User: I have two sequences to work from. The first is the target, a cold-shock protein from Nocardia: MSPAPVSQVERCSGVVSWFDAAKGFGFLVADDDPVPVFVAYTGIEGPGYRTLHAGQVVTFERTVGPRGPEAGAVRAAS
The second is the starting binder, a nanobody: QVQLQESGGGLVQAGGSLRLSCAASGTISSIIYMGWYRQAPGKERELVAGIFSSGRTIYADSVKSRFTISRDNAKNTVYLQMNSLKPEDTAVYYCAAVDGRGGLKVYWGQGTQVTVSS

Computed backbone of the complex, before any changes:
């Protein structure tokens, strides 16, 4: 029995579509694909309270999850 | 360092058009994105339109059919063509540029006022 393969990882740039800070999740849009990319607060890099704001430019790692593309290692431009 | 020079703002009647320009200079080879943001009194700054170095454009839903962002790579200048202007488009418009190296630094212009009278 093989372990499950690791999802394909891809570093992307894009923009925050929306993020609900109270619920801790939202969606990004990558510069190469209009399909929304899910992001949870746990995927945001950095110390302190992890949140995003609509219109922020980000870089992130995109993987394919069970509900479609997901983002990790998210860094917001500042 | 990146410097942004905005121009093209002003007063216009509803239904009119304006074209904003943002010229970038300085250390611009690593810029991955340039965009327009606006802030009306008492509101937060919001995305209007952006263009990535790939050429992909993005727009706020409220402006999609009326505004067009474009880039002249030879002049390192980004334009915002604003048609069918409405009073709710009244705001200070800011150009932003993002450096893609390391820390993702954002550079902002000084802002240019757009006022749309009814």
């Amino acid at each position: 029995m093989s372990p499950a393969p690791v999802s394909q990882v891809e570093r992307c740039s894009g923009v925050v579509s929306w993020f609900d800070a109270a619920k801790g999740f939202g969606f990004l849009v990558a510069d190469d694909d209009p399909v929304p990319v899910f992001v949870a607060y746990t995927g945001i890099e950095g110390p302190g309270y992890r949140t995003l704001h609509a219109g922020q430019v980000v870089t992130f790692e995109r993987t394919v999850g069970p509900r479609g593309p997901e983002a990790g290692a998210v860094r917001a431009a500042s | 360092q990146v410097q942004l020079q905005e121009s093209g703002g002003g007063l216009v009647q509803a239904g009119g058009s304006l074209r904003l320009s943002c010229a970038a200079s300085g250390t611009i080879s690593s810029i991955i994105y340039m965009g327009w943001y606006r802030q009306a009194p008492g509101k937060e700054r919001e995305l209007v339109a952006g263009i990535f170095s790939s050429g992909r454009t993005i727009y706020a839903d409220s402006v999609k059919s009326r505004f067009t962002i474009s880039r002249d790579n030879a002049k390192n200048t980004v334009y915002l063509q604003m048609n069918s202007l409405k009073p709710e488009d009244t705001a200070v418009y800011y150009c932003a540029a993002v450096d893609g190296r390391g820390g993702l630094k954002v550079y902002w212009g000084q802002g240019t006022q757009v006022t749309v009278s009814s």
Where does the binder sit?

Reply: It sits on target strand residues around Ser13 to Ser17, Val29, Ala30 and Gly55 to Thr59, plus the acidic loop Asp31 to Pro34 and the tail from Arg75 to Ser78. All three CDRs take part, with help from framework residues Tyr37 and Leu47. Numbers run sequentially along each chain. The structures are computed models, and every verdict of stronger or weaker is likewise a prediction about the interface, not a measurement.

User: Start with CDR2, where the binder's Ile58 packs against target Val15. True or false: threonine in place of Ile58 makes it a weaker binder of the target.

Reply: True, and by a large margin, according to the prediction. The model no longer settles on a placement for the binder. Threonine is smaller and more polar, so it probably makes a poorer partner for Val15. The running best remains the starting design.

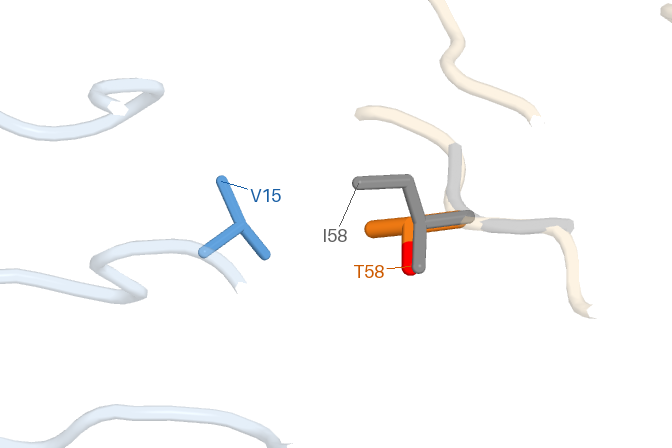
Threonine in place of Ile58, with the old side chain gray, the new one orange and target Val15 blue. Only one of the repeated predictions is pictured each time, with dashes for its possible hydrogen bonds; a bond that most other predictions lack is treated as absent in the text.

User: Now CDR3. Val106 lies against target Ala77 and Ser78. Suppose proline were introduced in its place. What would happen to binding?

Reply: It would probably weaken greatly, and again no reliable placement emerges. Proline's rigid ring restricts the backbone, which may not suit this loop. The mutation is dropped.

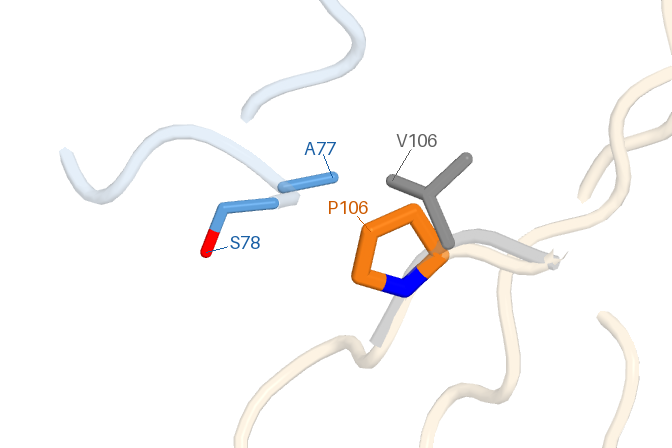
Proline in place of Val106, near target Ala77 and Ser78.

User: Back in CDR2, Phe52 packs on target Ser13, Gly14 and Asp31. Is the variant with glutamate in place of Phe52 a stronger binder than the running best?

Reply: No, it is predicted to be much weaker, with the binder's position left uncertain. A likely reason is charge: glutamate brings a negative group towards Asp31, which is also negative. Phe52 stays.

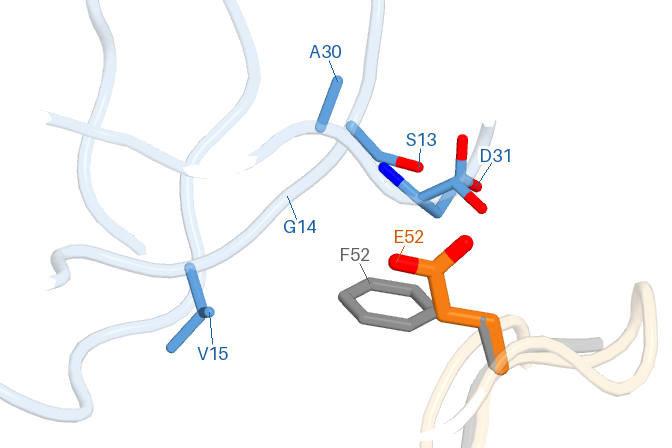
Glutamate in place of Phe52, near target Ser13, Gly14, Val15, Ala30 and Asp31.

User: The next step pairs two mutations: threonine in place of Ile32 in CDR1, and asparagine in place of Leu104 in CDR3. Ile32 only grazes target Ser13. Leu104 packs on Thr59, Arg75 and Ala77, and pairs backbone to backbone with Ser78. True or false: together they make a weaker binder.

Reply: True; the predicted loss is large, and the model cannot place the pair with confidence. Asparagine's polar side chain may be a poor substitute for leucine's greasy one, but the two mutations came together, so neither can be blamed alone. Both are discarded.

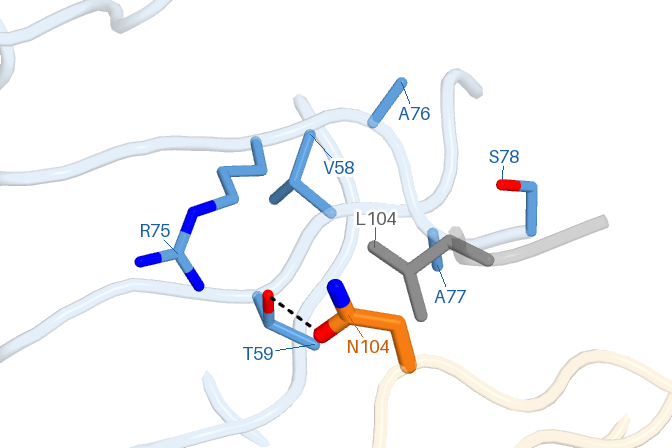
Asparagine in place of Leu104, near target Val58, Thr59, Arg75, Ala76, Ala77 and Ser78.

User: Suppose phenylalanine, which is also greasy, took the place of Leu104 by itself. What would happen to binding?

Reply: It would likely weaken a great deal, and the modelled placement becomes unreliable. Since phenylalanine is still hydrophobic, its larger, flat ring is the more likely problem. Leu104 is kept.

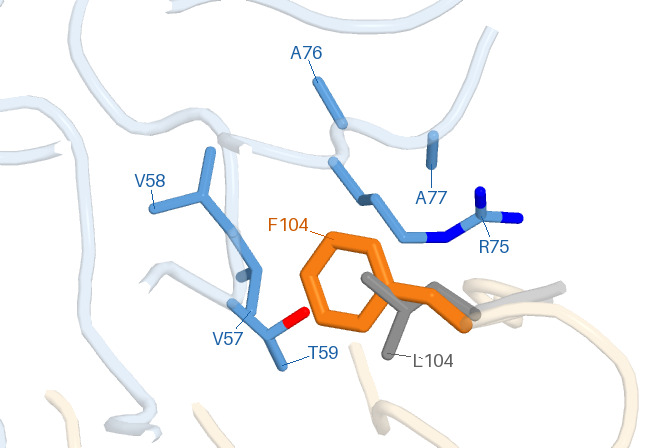
Phenylalanine in place of Leu104, near target Val57, Val58, Thr59, Arg75, Ala76 and Ala77.

User: In CDR2, the side chain of Arg56 hydrogen-bonds to the backbone of target Ala30 and Asp33, and packs on Asp31 and Pro34. Is the variant with phenylalanine in place of Arg56 stronger than the running best?

Reply: No, it is predicted to be far weaker, and no dependable pose is found. A bulky, uncharged ring is probably a poor match for a loop with three aspartates. The running best is still the starting design.

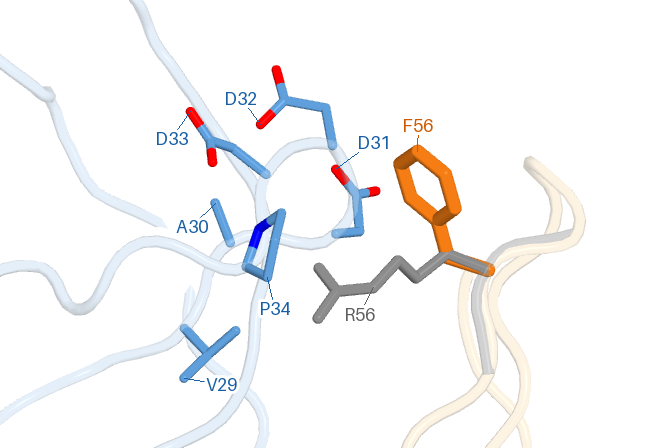
Phenylalanine in place of Arg56, near target Val29, Ala30, Asp31, Asp32, Asp33 and Pro34.

User: Nearby, Ser54 makes only slight contact with target Asp31. True or false: lysine in place of Ser54 makes the binder weaker.

Reply: False; it is predicted to become stronger. Lys54 packs on Asp31 and forms a salt bridge with it, so opposite charges plausibly account for the gain. Lys54 is carried forward in the new running best.

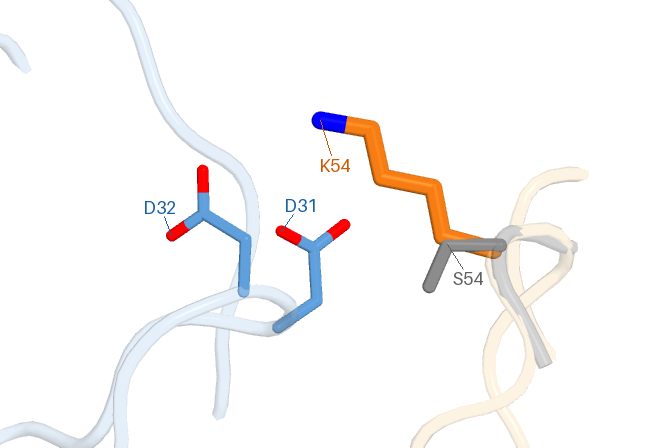
Lysine in place of Ser54, near target Asp31 and Asp32.

User: With Lys54 present, Arg56 is modelled packing on target Asp31 and Pro34. Suppose glycine replaced Arg56. What would happen to binding?

Reply: It would likely improve. That is surprising, because Gly56 merely grazes Asp31, and Lys54 loses both its packing and its salt bridge there. The contacts don't explain this gain. Still, Gly56 joins Lys54 in the running best.

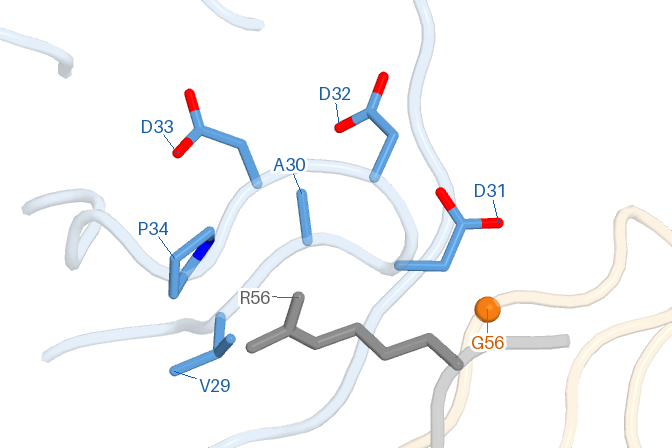
Glycine in place of Arg56, near target Val29, Ala30, Asp31, Asp32, Asp33 and Pro34.

User: In this design Phe52 packs on target Ser13, Gly14, Val15 and Asp31. Is the variant with leucine in place of Phe52 stronger than the running best?

Reply: No, weaker, by the prediction. The whole pose shifts. Leu52 packs on Gly14, Val15, Val29 and Asp31, Tyr33 reaches Val15, Leu47 reaches Ala54, and Ser53 hydrogen-bonds to Asp31. Meanwhile, Val98 loses Ala77, and Leu104 loses Arg75 and Ala76. The weakened CDR3 packing may outweigh the gains. Phe52 is kept.

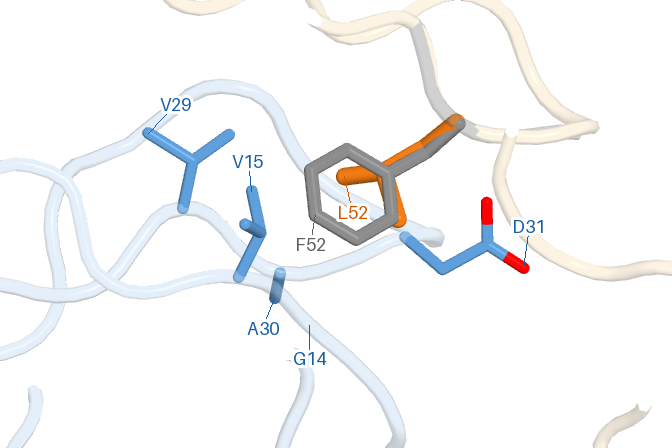
Leucine in place of Phe52, near target Gly14, Val15, Val29, Ala30 and Asp31.

User: In CDR3, Val98 packs on target Val57 and Ala77. True or false: threonine in place of Val98 makes a weaker binder.

Reply: True, with a large predicted drop. Thr98 keeps Val57 but loses Ala77, while Leu104 picks up Val58. Swapping a greasy side chain for a more polar one of similar size probably hurts here, though one lost contact seems little to explain so big a fall. Val98 stays.

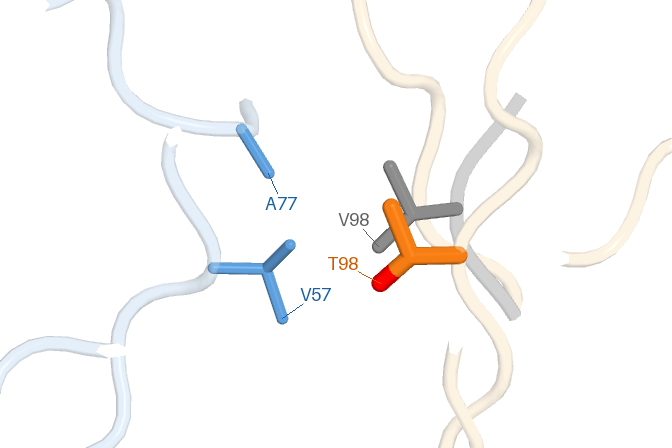
Threonine in place of Val98, near target Val57 and Ala77.

User: Another pair, then: leucine in place of Phe52 together with arginine in place of Gly56. Phe52 has the contacts given before, and Gly56 only brushes target Asp31. Suppose both were introduced. What would happen?

Reply: Binding would likely improve. Leu52 keeps all four of Phe52's contacts. Arg56 packs on Val29, Asp31 and Pro34, and its side chain hydrogen-bonds to the backbone of Ala30. Tyr33 gains Val15, and Ser53 hydrogen-bonds to Asp31 through both backbone and side chain. Leu52 was predicted to be weaker beside Gly56, so the benefit seems to belong to the combination. Leu52, Lys54 and Arg56 now make up the running best.

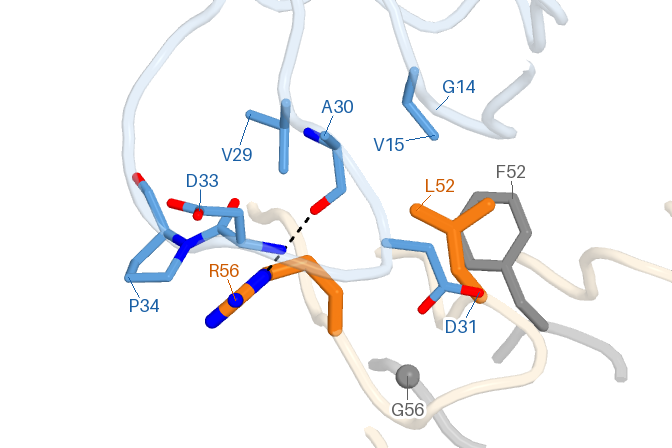
Leucine in place of Phe52 and arginine in place of Gly56, near target Gly14, Val15, Val29, Ala30, Asp31, Asp33 and Pro34.

User: Gly103 in CDR3 has no steady contact with the target. Is the variant with threonine in place of Gly103 stronger than the running best?

Reply: No, the two are predicted to be about equivalent. Thr103 makes no steady contact either, which fits the lack of change. The running best stands.

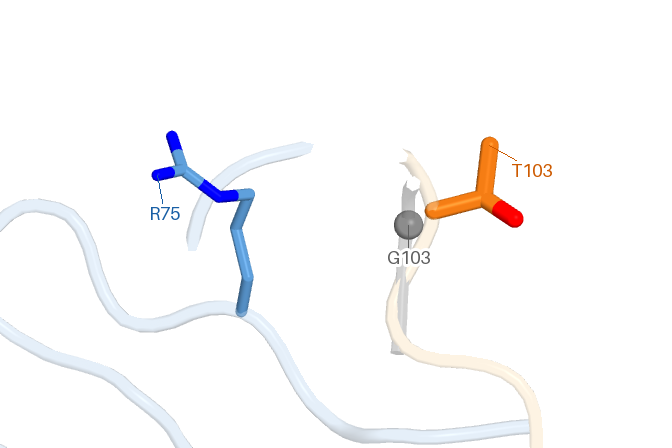
Threonine in place of Gly103, near target Arg75.

User: Leu104 still packs on target Thr59, Arg75 and Ala77 and pairs with the Ser78 backbone. True or false: tyrosine in place of Leu104 makes the binder weaker.

Reply: True, and much weaker in the prediction. Tyr104 keeps Thr59, Ala77 and the backbone pairing but loses Arg75. Elsewhere, Leu52 loses Ser13, Arg56 loses its packing on Asp31, and Ile58 trades Val29 for Ser17. Arg56 does gain a hydrogen bond to Asp33's backbone, and Leu47 gains Ala54. As with phenylalanine, the larger ring probably fits badly. Leu104 is retained.

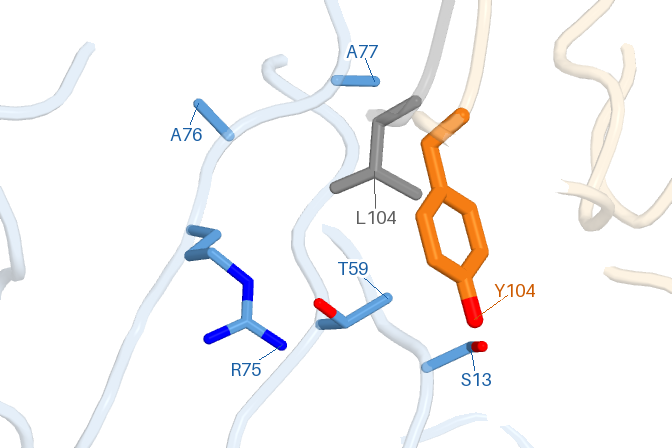
Tyrosine in place of Leu104, near target Ser13, Thr59, Arg75, Ala76 and Ala77.

User: Suppose tyrosine replaced Arg56 while isoleucine replaced Leu104, giving up the contacts you have described for both. What would happen to binding?

Reply: It would probably weaken severely, with no trustworthy placement in the model. Tyrosine removes a positive charge beside the aspartates, and isoleucine changes the side chain's shape, but the result cannot be divided between them. Neither is adopted.

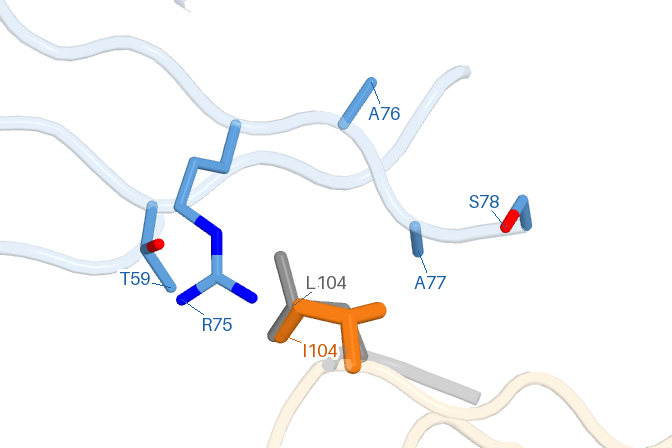
Isoleucine in place of Leu104, from the step that also changes Arg56, near target Thr59, Arg75, Ala76, Ala77 and Ser78.

User: Is the variant with threonine in place of Leu104, changed alone, stronger than the running best?

Reply: No, it is predicted to be weaker, though the drop is not among the large ones. Thr104 still packs on Ala77 and keeps the backbone pairing with Ser78, but loses Thr59 and Arg75. Its smaller side chain probably covers less of the target. Leu104 stays.

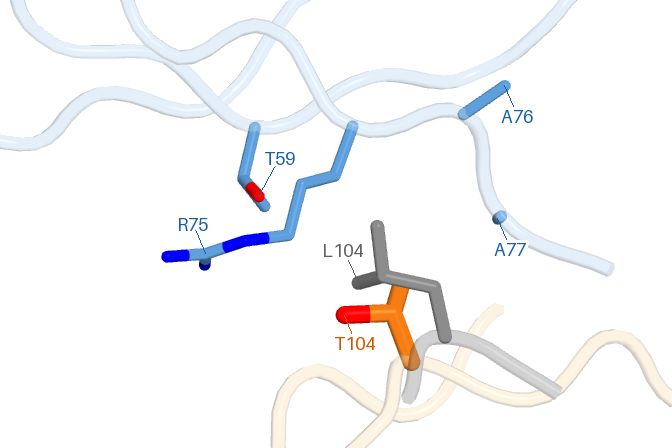
Threonine in place of Leu104, near target Thr59, Arg75, Ala76 and Ala77.

User: Arg56 packs on target Val29, Asp31 and Pro34 and hydrogen-bonds to Ala30's backbone. True or false: histidine in place of Arg56 makes a weaker binder.

Reply: True; the predicted loss is large. His56 packs only on Pro34. Lys54 loses its backbone hydrogen bond to Asp31 and its packing there, and Leu52 exchanges Ser13 for Val29. Leu47 gains Ala54 and Leu104 gains Val57, without making up the difference. Histidine is shorter and less reliably charged than arginine, which probably matters beside this acidic loop. Arg56 is kept.

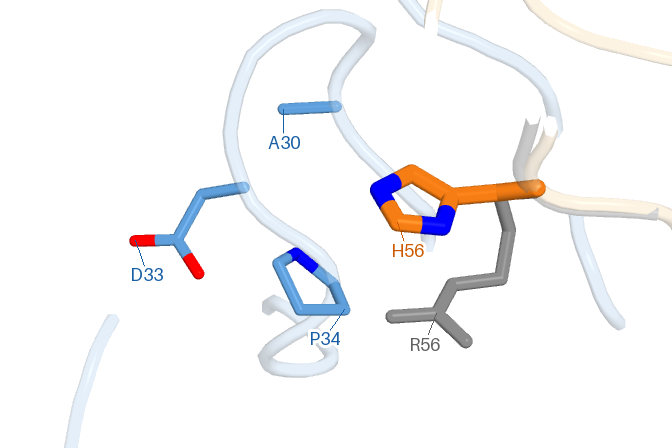
Histidine in place of Arg56, near target Ala30, Asp33 and Pro34.

User: That was the last step. Which design comes out best?

Reply: The one with Leu52, Lys54 and Arg56. Arg56 is the original residue restored, so only two positions differ from the start. Its predicted binding is far stronger than the starting design's, and its modelled interface is confident. Here is its sequence: QVQLQESGGGLVQAGGSLRLSCAASGTISSIIYMGWYRQAPGKERELVAGILSKGRTIYADSVKSRFTISRDNAKNTVYLQMNSLKPEDTAVYYCAAVDGRGGLKVYWGQGTQVTVSS

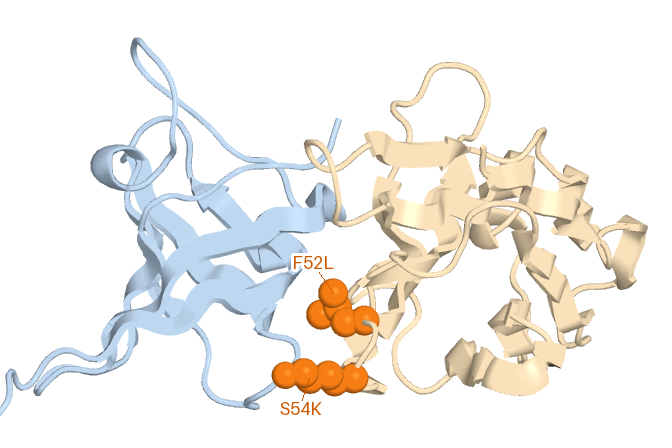
The whole final complex, with the target pale blue, the binder pale orange, and the side chains that differ from the start shown as orange spheres.

User: So what does this target want from a binder?

Reply: The predictions favor a greasy CDR3 patch against Val57, Thr59 and the Arg75 to Ser78 tail. Leucine at 104 beats every substitute tried: rings and threonine each lose when tested alone, while asparagine and isoleucine were tested only alongside other changes. Valine is favored at 98 over threonine, and at 106 over proline. In CDR2, Ile58 suits Val15 better than threonine does.

Facing the acidic loop, the predictions favor positive charge. Lysine at 54 helps, and glutamate at 52 is best avoided. Position 56 depends on its neighbor: glycine does better than arginine beside Phe52, whereas Leu52 does better with arginine than with glycine. Phenylalanine and histidine at 56 both look costly, and tyrosine is doubtful, having been tried only in a pair. The broader lesson is to test positions 52 and 56 together, because the best choice at one changes with the other.